# A nanobody against a Streptomyces NAD-binding protein

The target, a Streptomyces NAD-binding protein or one domain of it: MQSLAERRPESAVVIGAGYTGPEMAEAVTTRGIEVTQIEALPEILPTVDRELGALVRDELISQGVEVITGTQVSTITRASSDDVLHVRATGPDGRAFTRGTGLVLGPGVG

The starting nanobody: QVQLQESGGGVVGPGGSLRLACAFSGRSASDYNMAWFRQTPGEERDFVAAISGSGHTTSYGDFVEGRFTITRDNAKNTVNLQMNFLKPEDTADYYCAAGRSNYLEQGYDYWGQGTQVTVSS

Backbone model:
Amino acid sequence: MQSLAERRPESAVVIGAGYTGPEMAEAVTTRGIEVTQIEALPEILPTVDRELGALVRDELISQGVEVITGTQVSTITRASSDDVLHVRATGPDGRAFTRGTGLVLGPGVG
Amino acid sequence: QVQLQESGGGVVGPGGSLRLACAFSGRSASDYNMAWFRQTPGEERDFVAAISGSGHTTSYGDFVEGRFTITRDNAKNTVNLQMNFLKPEDTADYYCAAGRSNYLEQGYDYWGQGTQVTVSS
Repeated sequence: MQSLAERRPESAVVIGAGYTGPEMAEAVTTRGIEVTQIEALPEILPTVDRELGALVRDELISQGVEVITGTQVSTITRASSDDVLHVRATGPDGRAFTRGTGLVLGPGVG
Repeated sequence: QVQLQESGGGVVGPGGSLRLACAFSGRSASDYNMAWFRQTPGEERDFVAAISGSGHTTSYGDFVEGRFTITRDNAKNTVNLQMNFLKPEDTADYYCAAGRSNYLEQGYDYWGQGTQVTVSS
């Protein structure tokens, strides 16, 4: 029986870019895991000045993190046989999409 | 210097298959997220599929419903879209795009000229 501790995910989705989200994204990308940061609001770190939030976003991008703002996650489902998590989200233009990933993180994910 | 060139479009009956290819030149494709979009006259572009530079992350628009598969071959500097079980609603111009940022149309810096896919009875 294979545990998650023995199987390294190749990609991760971090949902929410309040105070802890970007820190989680940076920590995971430092381990060589491909990271997408999703935030429902137009910019990350919504409680700070937008100029500062944009600088943090640019730093995450420079580290190889994909940052997707204005995007609401609606469902997270698990494929029963392959441990792939499917994250369904809707962008600011109303388009829905699905992303397969090995790991989902975030303050409300639980 | 970055150029994208689509191929593989054509006419097919309902339920048929097509394989689109996007040739990337001028730089290494592995440095870019690559995507396919489609557009019908009078409508905005719809996101079809994307694949990260590494190939570890893929995404599909909801309407794909498991029928399309995006892959990349970094040795050949190409990205492919395998389209199965095609429906008349899939009729559109299909565009390849490359960028570093996200899946929305504004996050892609480079675009191909498009290849037409027509699904008719």

The site lies mainly on target β-strands. From the nanobody's CDR2 loop, Ser52, Ser54 and Thr57 hydrogen-bond to target Glu34, while Ser59 and CDR3's Tyr103 meet target Arg99. In the framework, Tyr60 and Asp62 pair backbone to backbone with target Thr98 and Ala96.

Numbering is sequential along each chain, and residues are the binder's unless assigned to the target. All structures and binding effects here are computed, not measured.

## 1. p.Ser59Asp, p.Leu104Ala, p.Glu105Tyr

If these swaps are made, binding is predicted to be far poorer than for the starting design, which remains the incumbent. In that design, Ser59 hydrogen-bonds to target Arg99 and Leu104 rests on target Pro92. Aspartate might seem a natural partner for arginine, but the mutant has no reliable pose to explain the result.

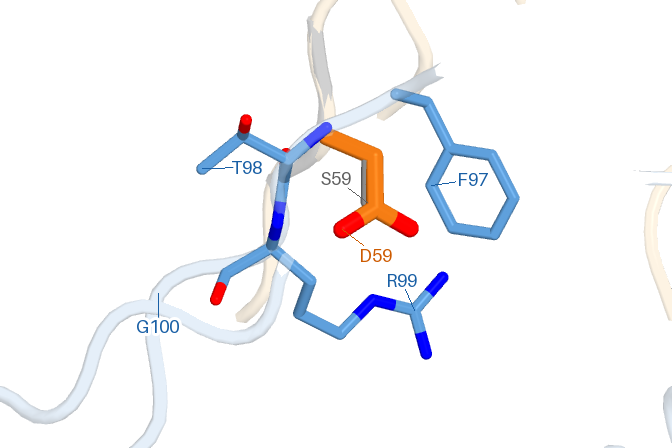
The p.Ser59Asp swap, overlaid on the earlier pose near target Arg99, with the old side chain gray, the new one orange and target residues blue. In every panel, a dashed line is a polar contact in that particular model; the text follows the consensus of the predictions, so the two can differ.

## 2. p.Ser54Arg, p.Tyr103Gly, p.Gln106Asp

This mutant, modelled against the target, shows a loss in affinity. Arg54 forms a salt bridge with target Glu34, but Gly103 gives up the ring that lies against target Glu66 and Arg99. Position 106 makes no lasting contact either way. The missing ring probably outweighs the new charge pair.

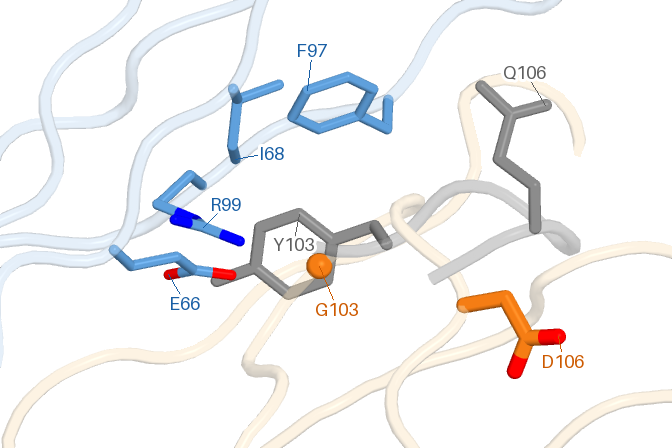
The p.Tyr103Gly and p.Gln106Asp swaps, with target Glu66 and Arg99.

## 3. p.Ser59Asn, p.Tyr103Trp, p.Leu104Arg

Consider these swaps: together they are predicted to hurt binding severely. Ser59 and Tyr103, both hydrogen-bonded to target Arg99, give way to larger residues. Crowding is possible, but the mutant cannot be placed with confidence.

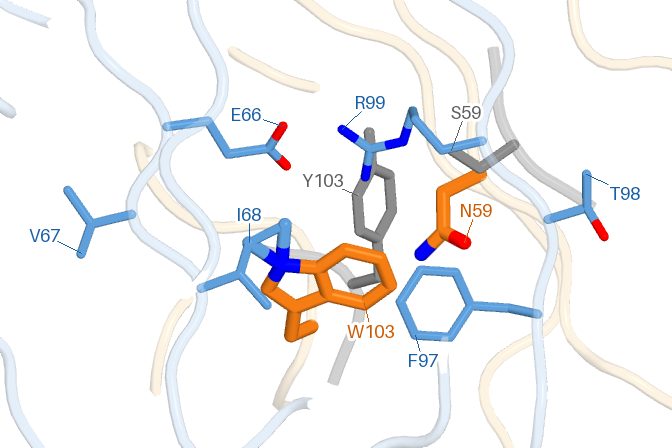
The p.Tyr103Trp and p.Ser59Asn swaps, with target Glu66, Phe97 and Arg99.

## 4. p.Ser52Pro, p.Tyr103Asp

Predicted engagement of the target by this mutant wanes sharply. No dependable pose emerges, so any reason is tentative. Proline lacks the hydroxyl that Ser52 offers target Glu34, and Asp103 would bring a like charge toward target Glu66.

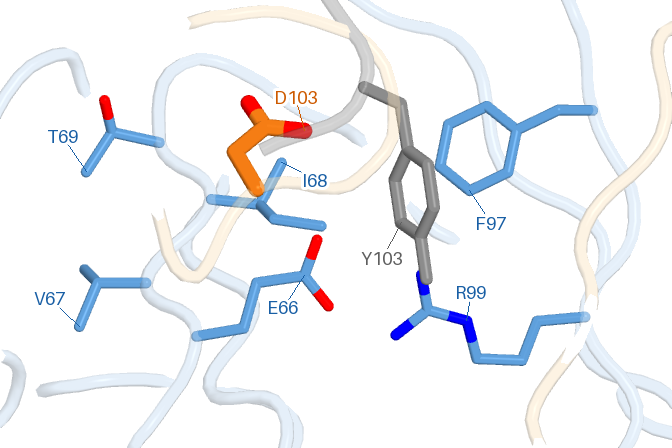
The p.Tyr103Asp swap, overlaid on the earlier pose near target Glu66 and Arg99.

## 5. p.Gly53Lys, p.Ser54Arg, p.Thr57Leu

If these swaps are made, binding is expected to be better. Leu57 trades threonine's hydrogen bonds to target Glu34 for packing against target Ser11, Glu34, Val35, Arg99 and Thr101. The backbones of Lys53, Arg54 and His56 now bond to that glutamate, and Arg54 also reaches the backbone of target Gly32.

Broader packing and backbone bonding plausibly repay the losses: His56's bond to target Glu10, and Tyr103's packing against target Glu66 and Arg99. No single swap can take the credit, and all three pass into the new incumbent.

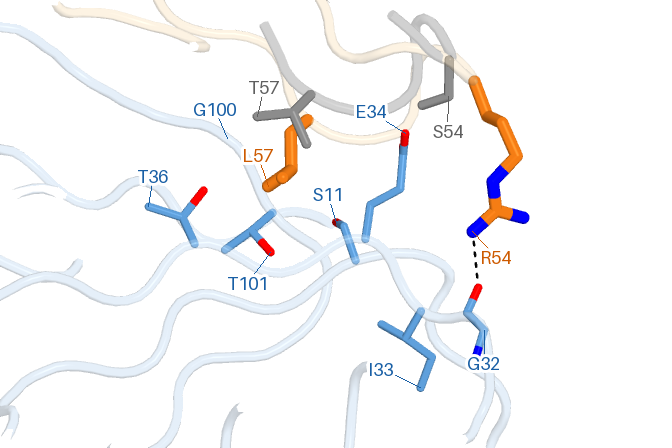
The p.Thr57Leu and p.Ser54Arg swaps, with target Ser11, Gly32, Glu34 and Thr101.

## 6. p.Gly55Ala, p.Tyr103Pro

Set against the target, this mutant loses predicted affinity. In the incumbent, Tyr103 lies against target Ile68 and Phe97, bonds to target Asp93 and uses its backbone to bond to target Glu66. Proline, with neither an aromatic ring nor a backbone NH, keeps only the contact with target Ile68. Position 55 merely grazes target Glu34 before and after, making proline the likelier cause.

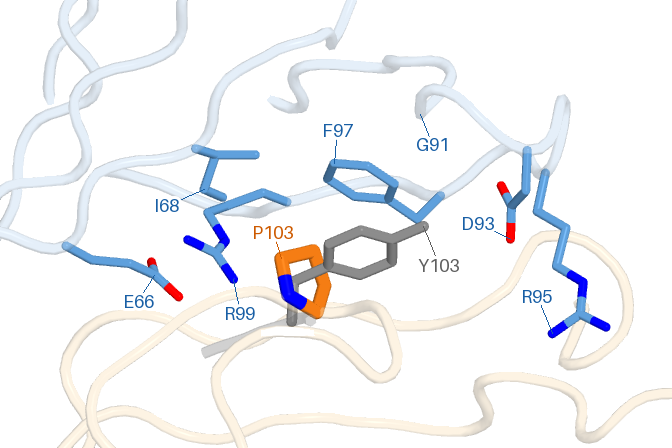
The p.Tyr103Pro swap, with target Glu66, Ile68, Asp93 and Phe97.

## 7. p.Ser30Gly, p.Arg54Ser

Take this pair next: it hurts modelled binding. Ser54 still hydrogen-bonds to target Glu34, but the link to target Gly32 disappears and His56 loses its hold on the glutamate. Since position 30 in CDR1 has no stable contact, the result suggests that arginine helps seat CDR2.

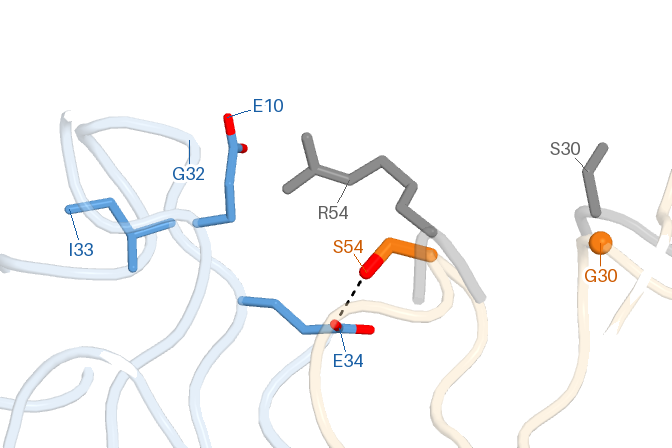
The p.Arg54Ser and p.Ser30Gly swaps, with target Gly32 and Glu34.

## 8. p.Arg54Tyr, p.Leu57Arg, p.Ser101Asn

Computed engagement of the target by this mutant weakens. Arg57 forms salt bridges with target Glu34 and Glu66 but approaches the like charge of target Arg99. Tyr54 keeps arginine's packing without its hydrogen bonds, and Asn101 makes no steady contact. The pose shifts, and Phe47 and Tyr103 leave target Phe97. The new salt bridges apparently cannot make up for the disturbed fit.

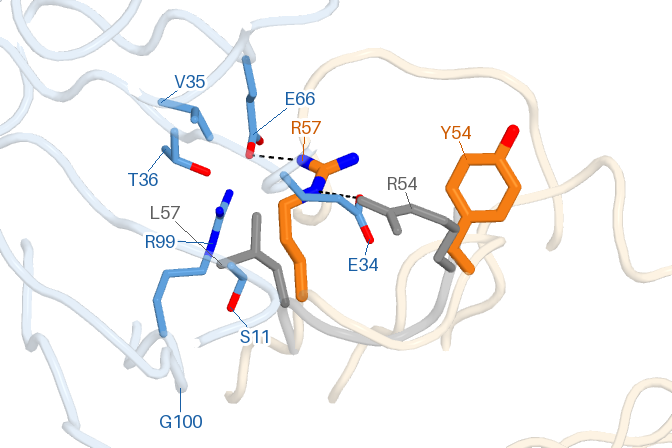
The p.Leu57Arg and p.Arg54Tyr swaps, with target Glu34, Glu66 and Arg99.

## 9. p.Glu105Asp, p.Gln106Tyr

If these swaps are made, binding is predicted to be far better. Glu105 has no regular partner, whereas Asp105 forms a salt bridge with target Arg99, perhaps because the shorter side chain positions its charge better. Thr58 and Asn102 gain bonds to the backbones of target Gly100 and Ile61, respectively, although Phe47 and Tyr103 release target Phe97 and Leu57 leaves target Arg99.

Tyr106 has no persistent contact, but an indirect contribution cannot be excluded. Both swaps join the incumbent.

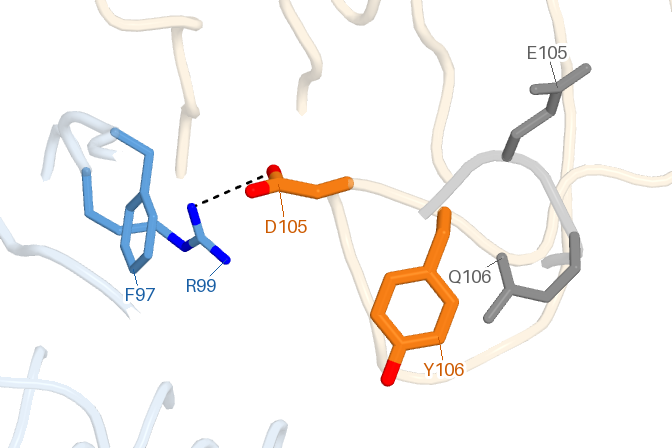
The p.Glu105Asp and p.Gln106Tyr swaps near target Phe97 and Arg99, with the old binder overlaid on the new pose.

## 10. p.Arg54Thr, p.Gly55Asn, p.Leu57Ser

This mutant, modelled against the target, shows a large loss in affinity. Thr54 and Ser57 both hydrogen-bond to target Glu34, while Asn55 finds no steady partner. Leucine's packing vanishes, as do the backbone bonds from positions 53, 54 and 56 to the glutamate. Small hydroxyl side chains seem a poor substitute for that arrangement.

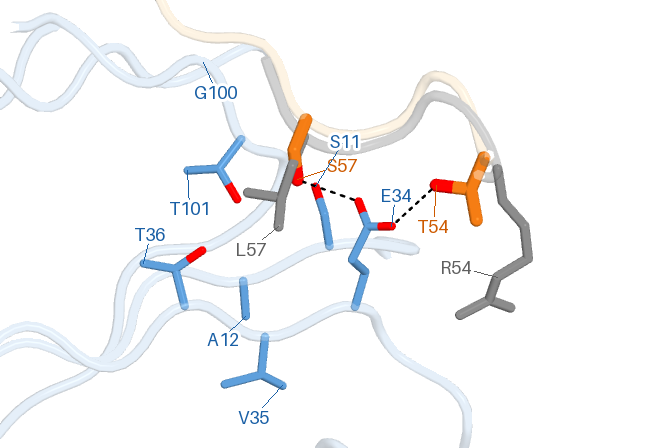
The p.Leu57Ser and p.Arg54Thr swaps, with target Ser11, Glu34, Val35 and Thr101.

## 11. p.Leu57Thr, p.Tyr103Gly

Consider this pair: it is expected to hurt binding greatly. Thr57 recovers its original bonds to target Glu34, but leucine's packing goes, and Lys53 and Arg54 lose their backbone bonds to that residue. Gly103 only brushes target Glu66 and loses tyrosine's bond to the backbone of target Val67. Either loop could account for the decline.

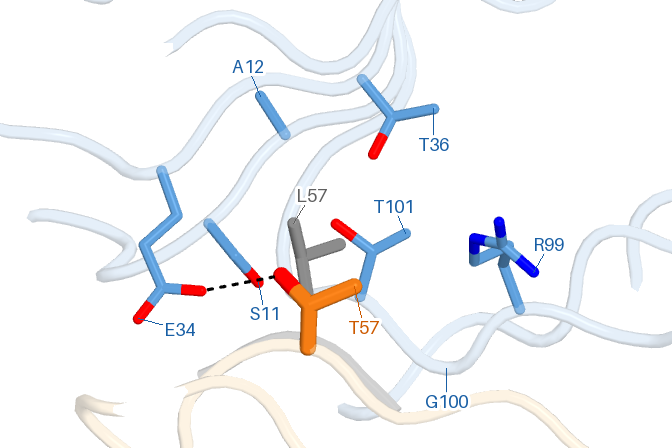
The p.Leu57Thr swap, with target Ser11, Glu34 and Thr101.

## 12. p.His56Arg, p.Asn102Pro, p.Leu104Ser

Predicted engagement of the target by this mutant falls steeply. In the incumbent, His56 bonds to target Ser11 and Glu34, Asn102 bonds to the backbones of target Ile61 and Val65, and Leu104 lies against target Glu66 and Arg99. The swaps put all of these at risk, but without a trustworthy pose the cause stays open.

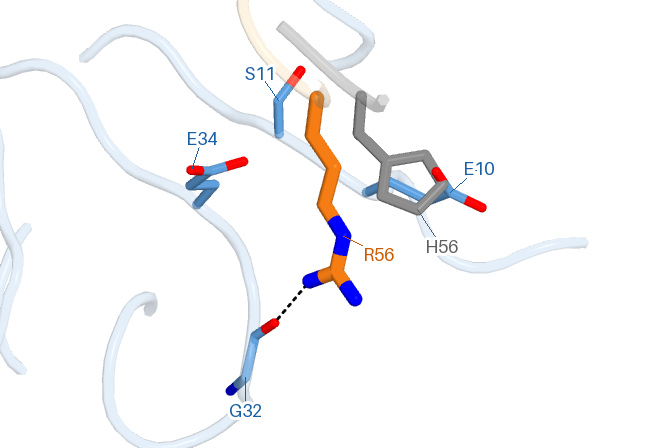
The p.His56Arg swap, with target Glu10, Ser11 and Glu34.

## 13. p.Ser28Asp, p.Tyr103Gly

If these swaps are made, binding is expected to be far poorer. The mutant's placement is uncertain. Ser28 has no regular target contact, so suspicion falls on Gly103, which removes the tyrosine meeting target Glu66 and Val67 and may loosen CDR3.

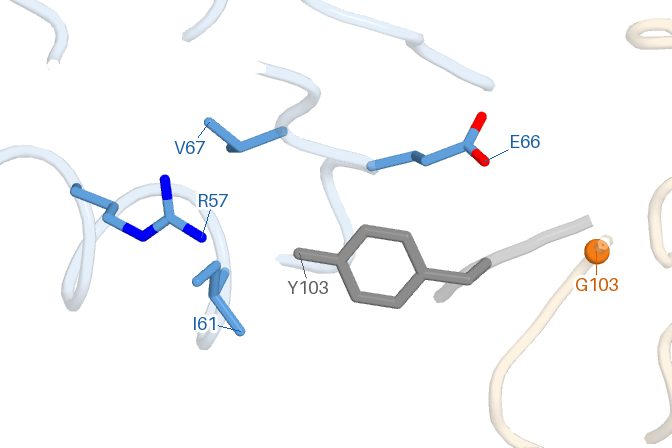
The p.Tyr103Gly swap, overlaid on the earlier pose near target Glu66 and Val67.

## 14. p.Leu57Phe, p.Leu104Arg

Set against the target, this mutant suffers a large loss in predicted affinity. No convincing pose is found. Phenylalanine may be too bulky for leucine's place beside target Ser11, Val35 and Thr101, and Arg104 would put positive charge next to target Arg99.

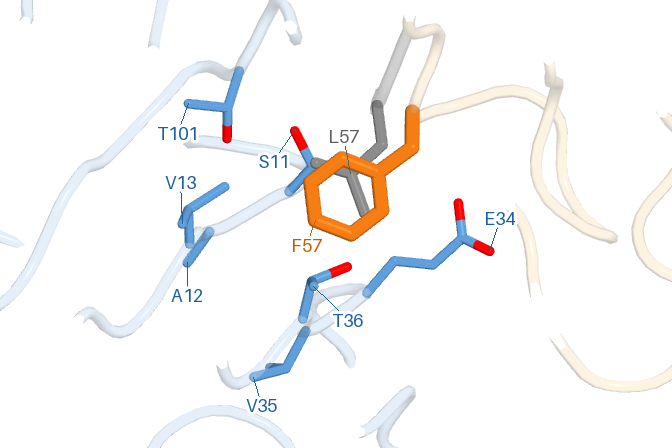
The p.Leu57Phe swap, with target Ser11, Val35 and Thr101.

## 15. p.Ser52Thr, p.Leu57Phe

Turn to this pair: it hurts modelled binding severely. Phe57 again appears in a mutant with no reliable pose, consistent with a size limit. However, threonine's extra methyl group could also disturb the bond from position 52 to target Glu34.

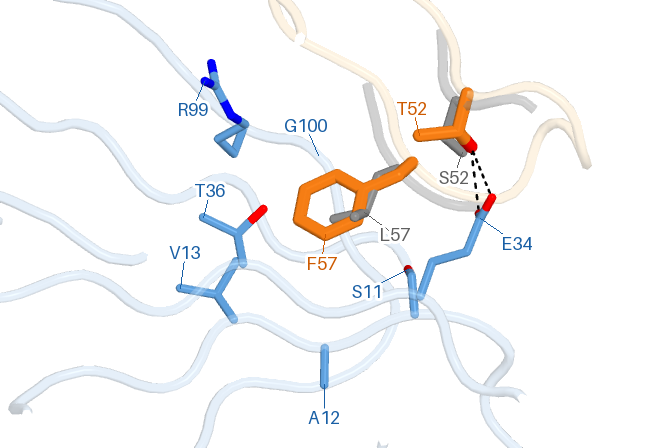
The p.Leu57Phe and p.Ser52Thr swaps, with target Ser11, Glu34 and Thr36.

## 16. p.Leu57Thr, p.Leu104Phe

Computed engagement of the target by this mutant wanes greatly. Phe104 preserves the contacts with target Glu66 and Arg99. Thr57 again exchanges packing for bonds to target Glu34, while Lys53 and Arg54 lose their backbone bonds to it. This repetition points to position 57, without proving it responsible.

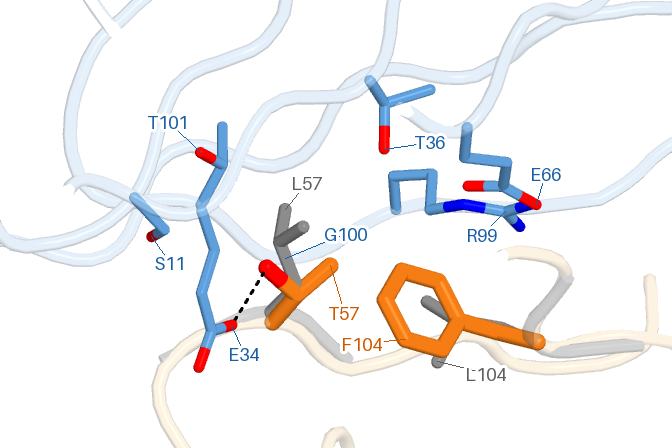
The p.Leu57Thr and p.Leu104Phe swaps, with target Glu34, Glu66 and Arg99.

## What the target asks of a binder

The best design is mutant 9, carrying p.Gly53Lys, p.Ser54Arg, p.Thr57Leu, p.Glu105Asp and p.Gln106Tyr. It is predicted to bind far better than the start, with moderate confidence in its interface.

Its sequence: QVQLQESGGGVVGPGGSLRLACAFSGRSASDYNMAWFRQTPGEERDFVAAISKRGHLTSYGDFVEGRFTITRDNAKNTVNLQMNFLKPEDTADYYCAAGRSNYLDYGYDYWGQGTQVTVSS

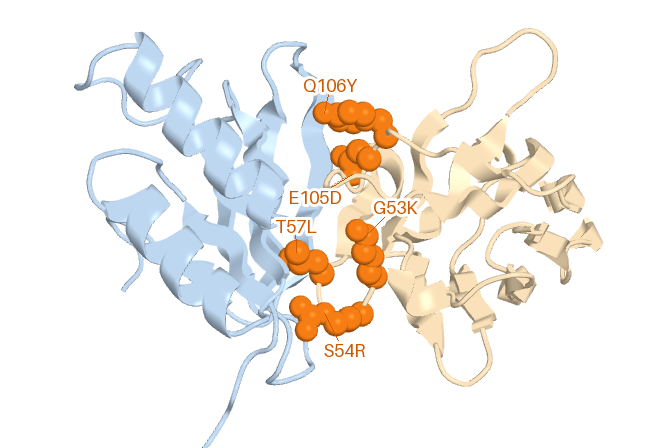
The whole final complex, with the target pale blue, the binder pale orange and side chains that differ from the start as orange spheres.

The predictions favor a CDR2 that holds target Glu34 through Ser52 and the backbones of Lys53, Arg54 and His56. They prefer arginine at 54, reaching target Gly32, and a medium-sized aliphatic leucine at 57. In CDR3, they favor Asn102 for bonds to the target backbone, Tyr103 and Leu104 against target Glu66, and a short acid at 105 facing target Arg99. Ser59, Tyr60 and Asp62 keep their original partners.

The predictions disfavor mutants with serine, threonine, arginine or phenylalanine at 57, and those that replace Ser52, Ser59, Tyr103 or Leu104. Because swaps always come in groups, each preference is an inference. Overall, the models favor close packing and backbone hydrogen bonds, and an added salt bridge seems to help only when that fit largely survives.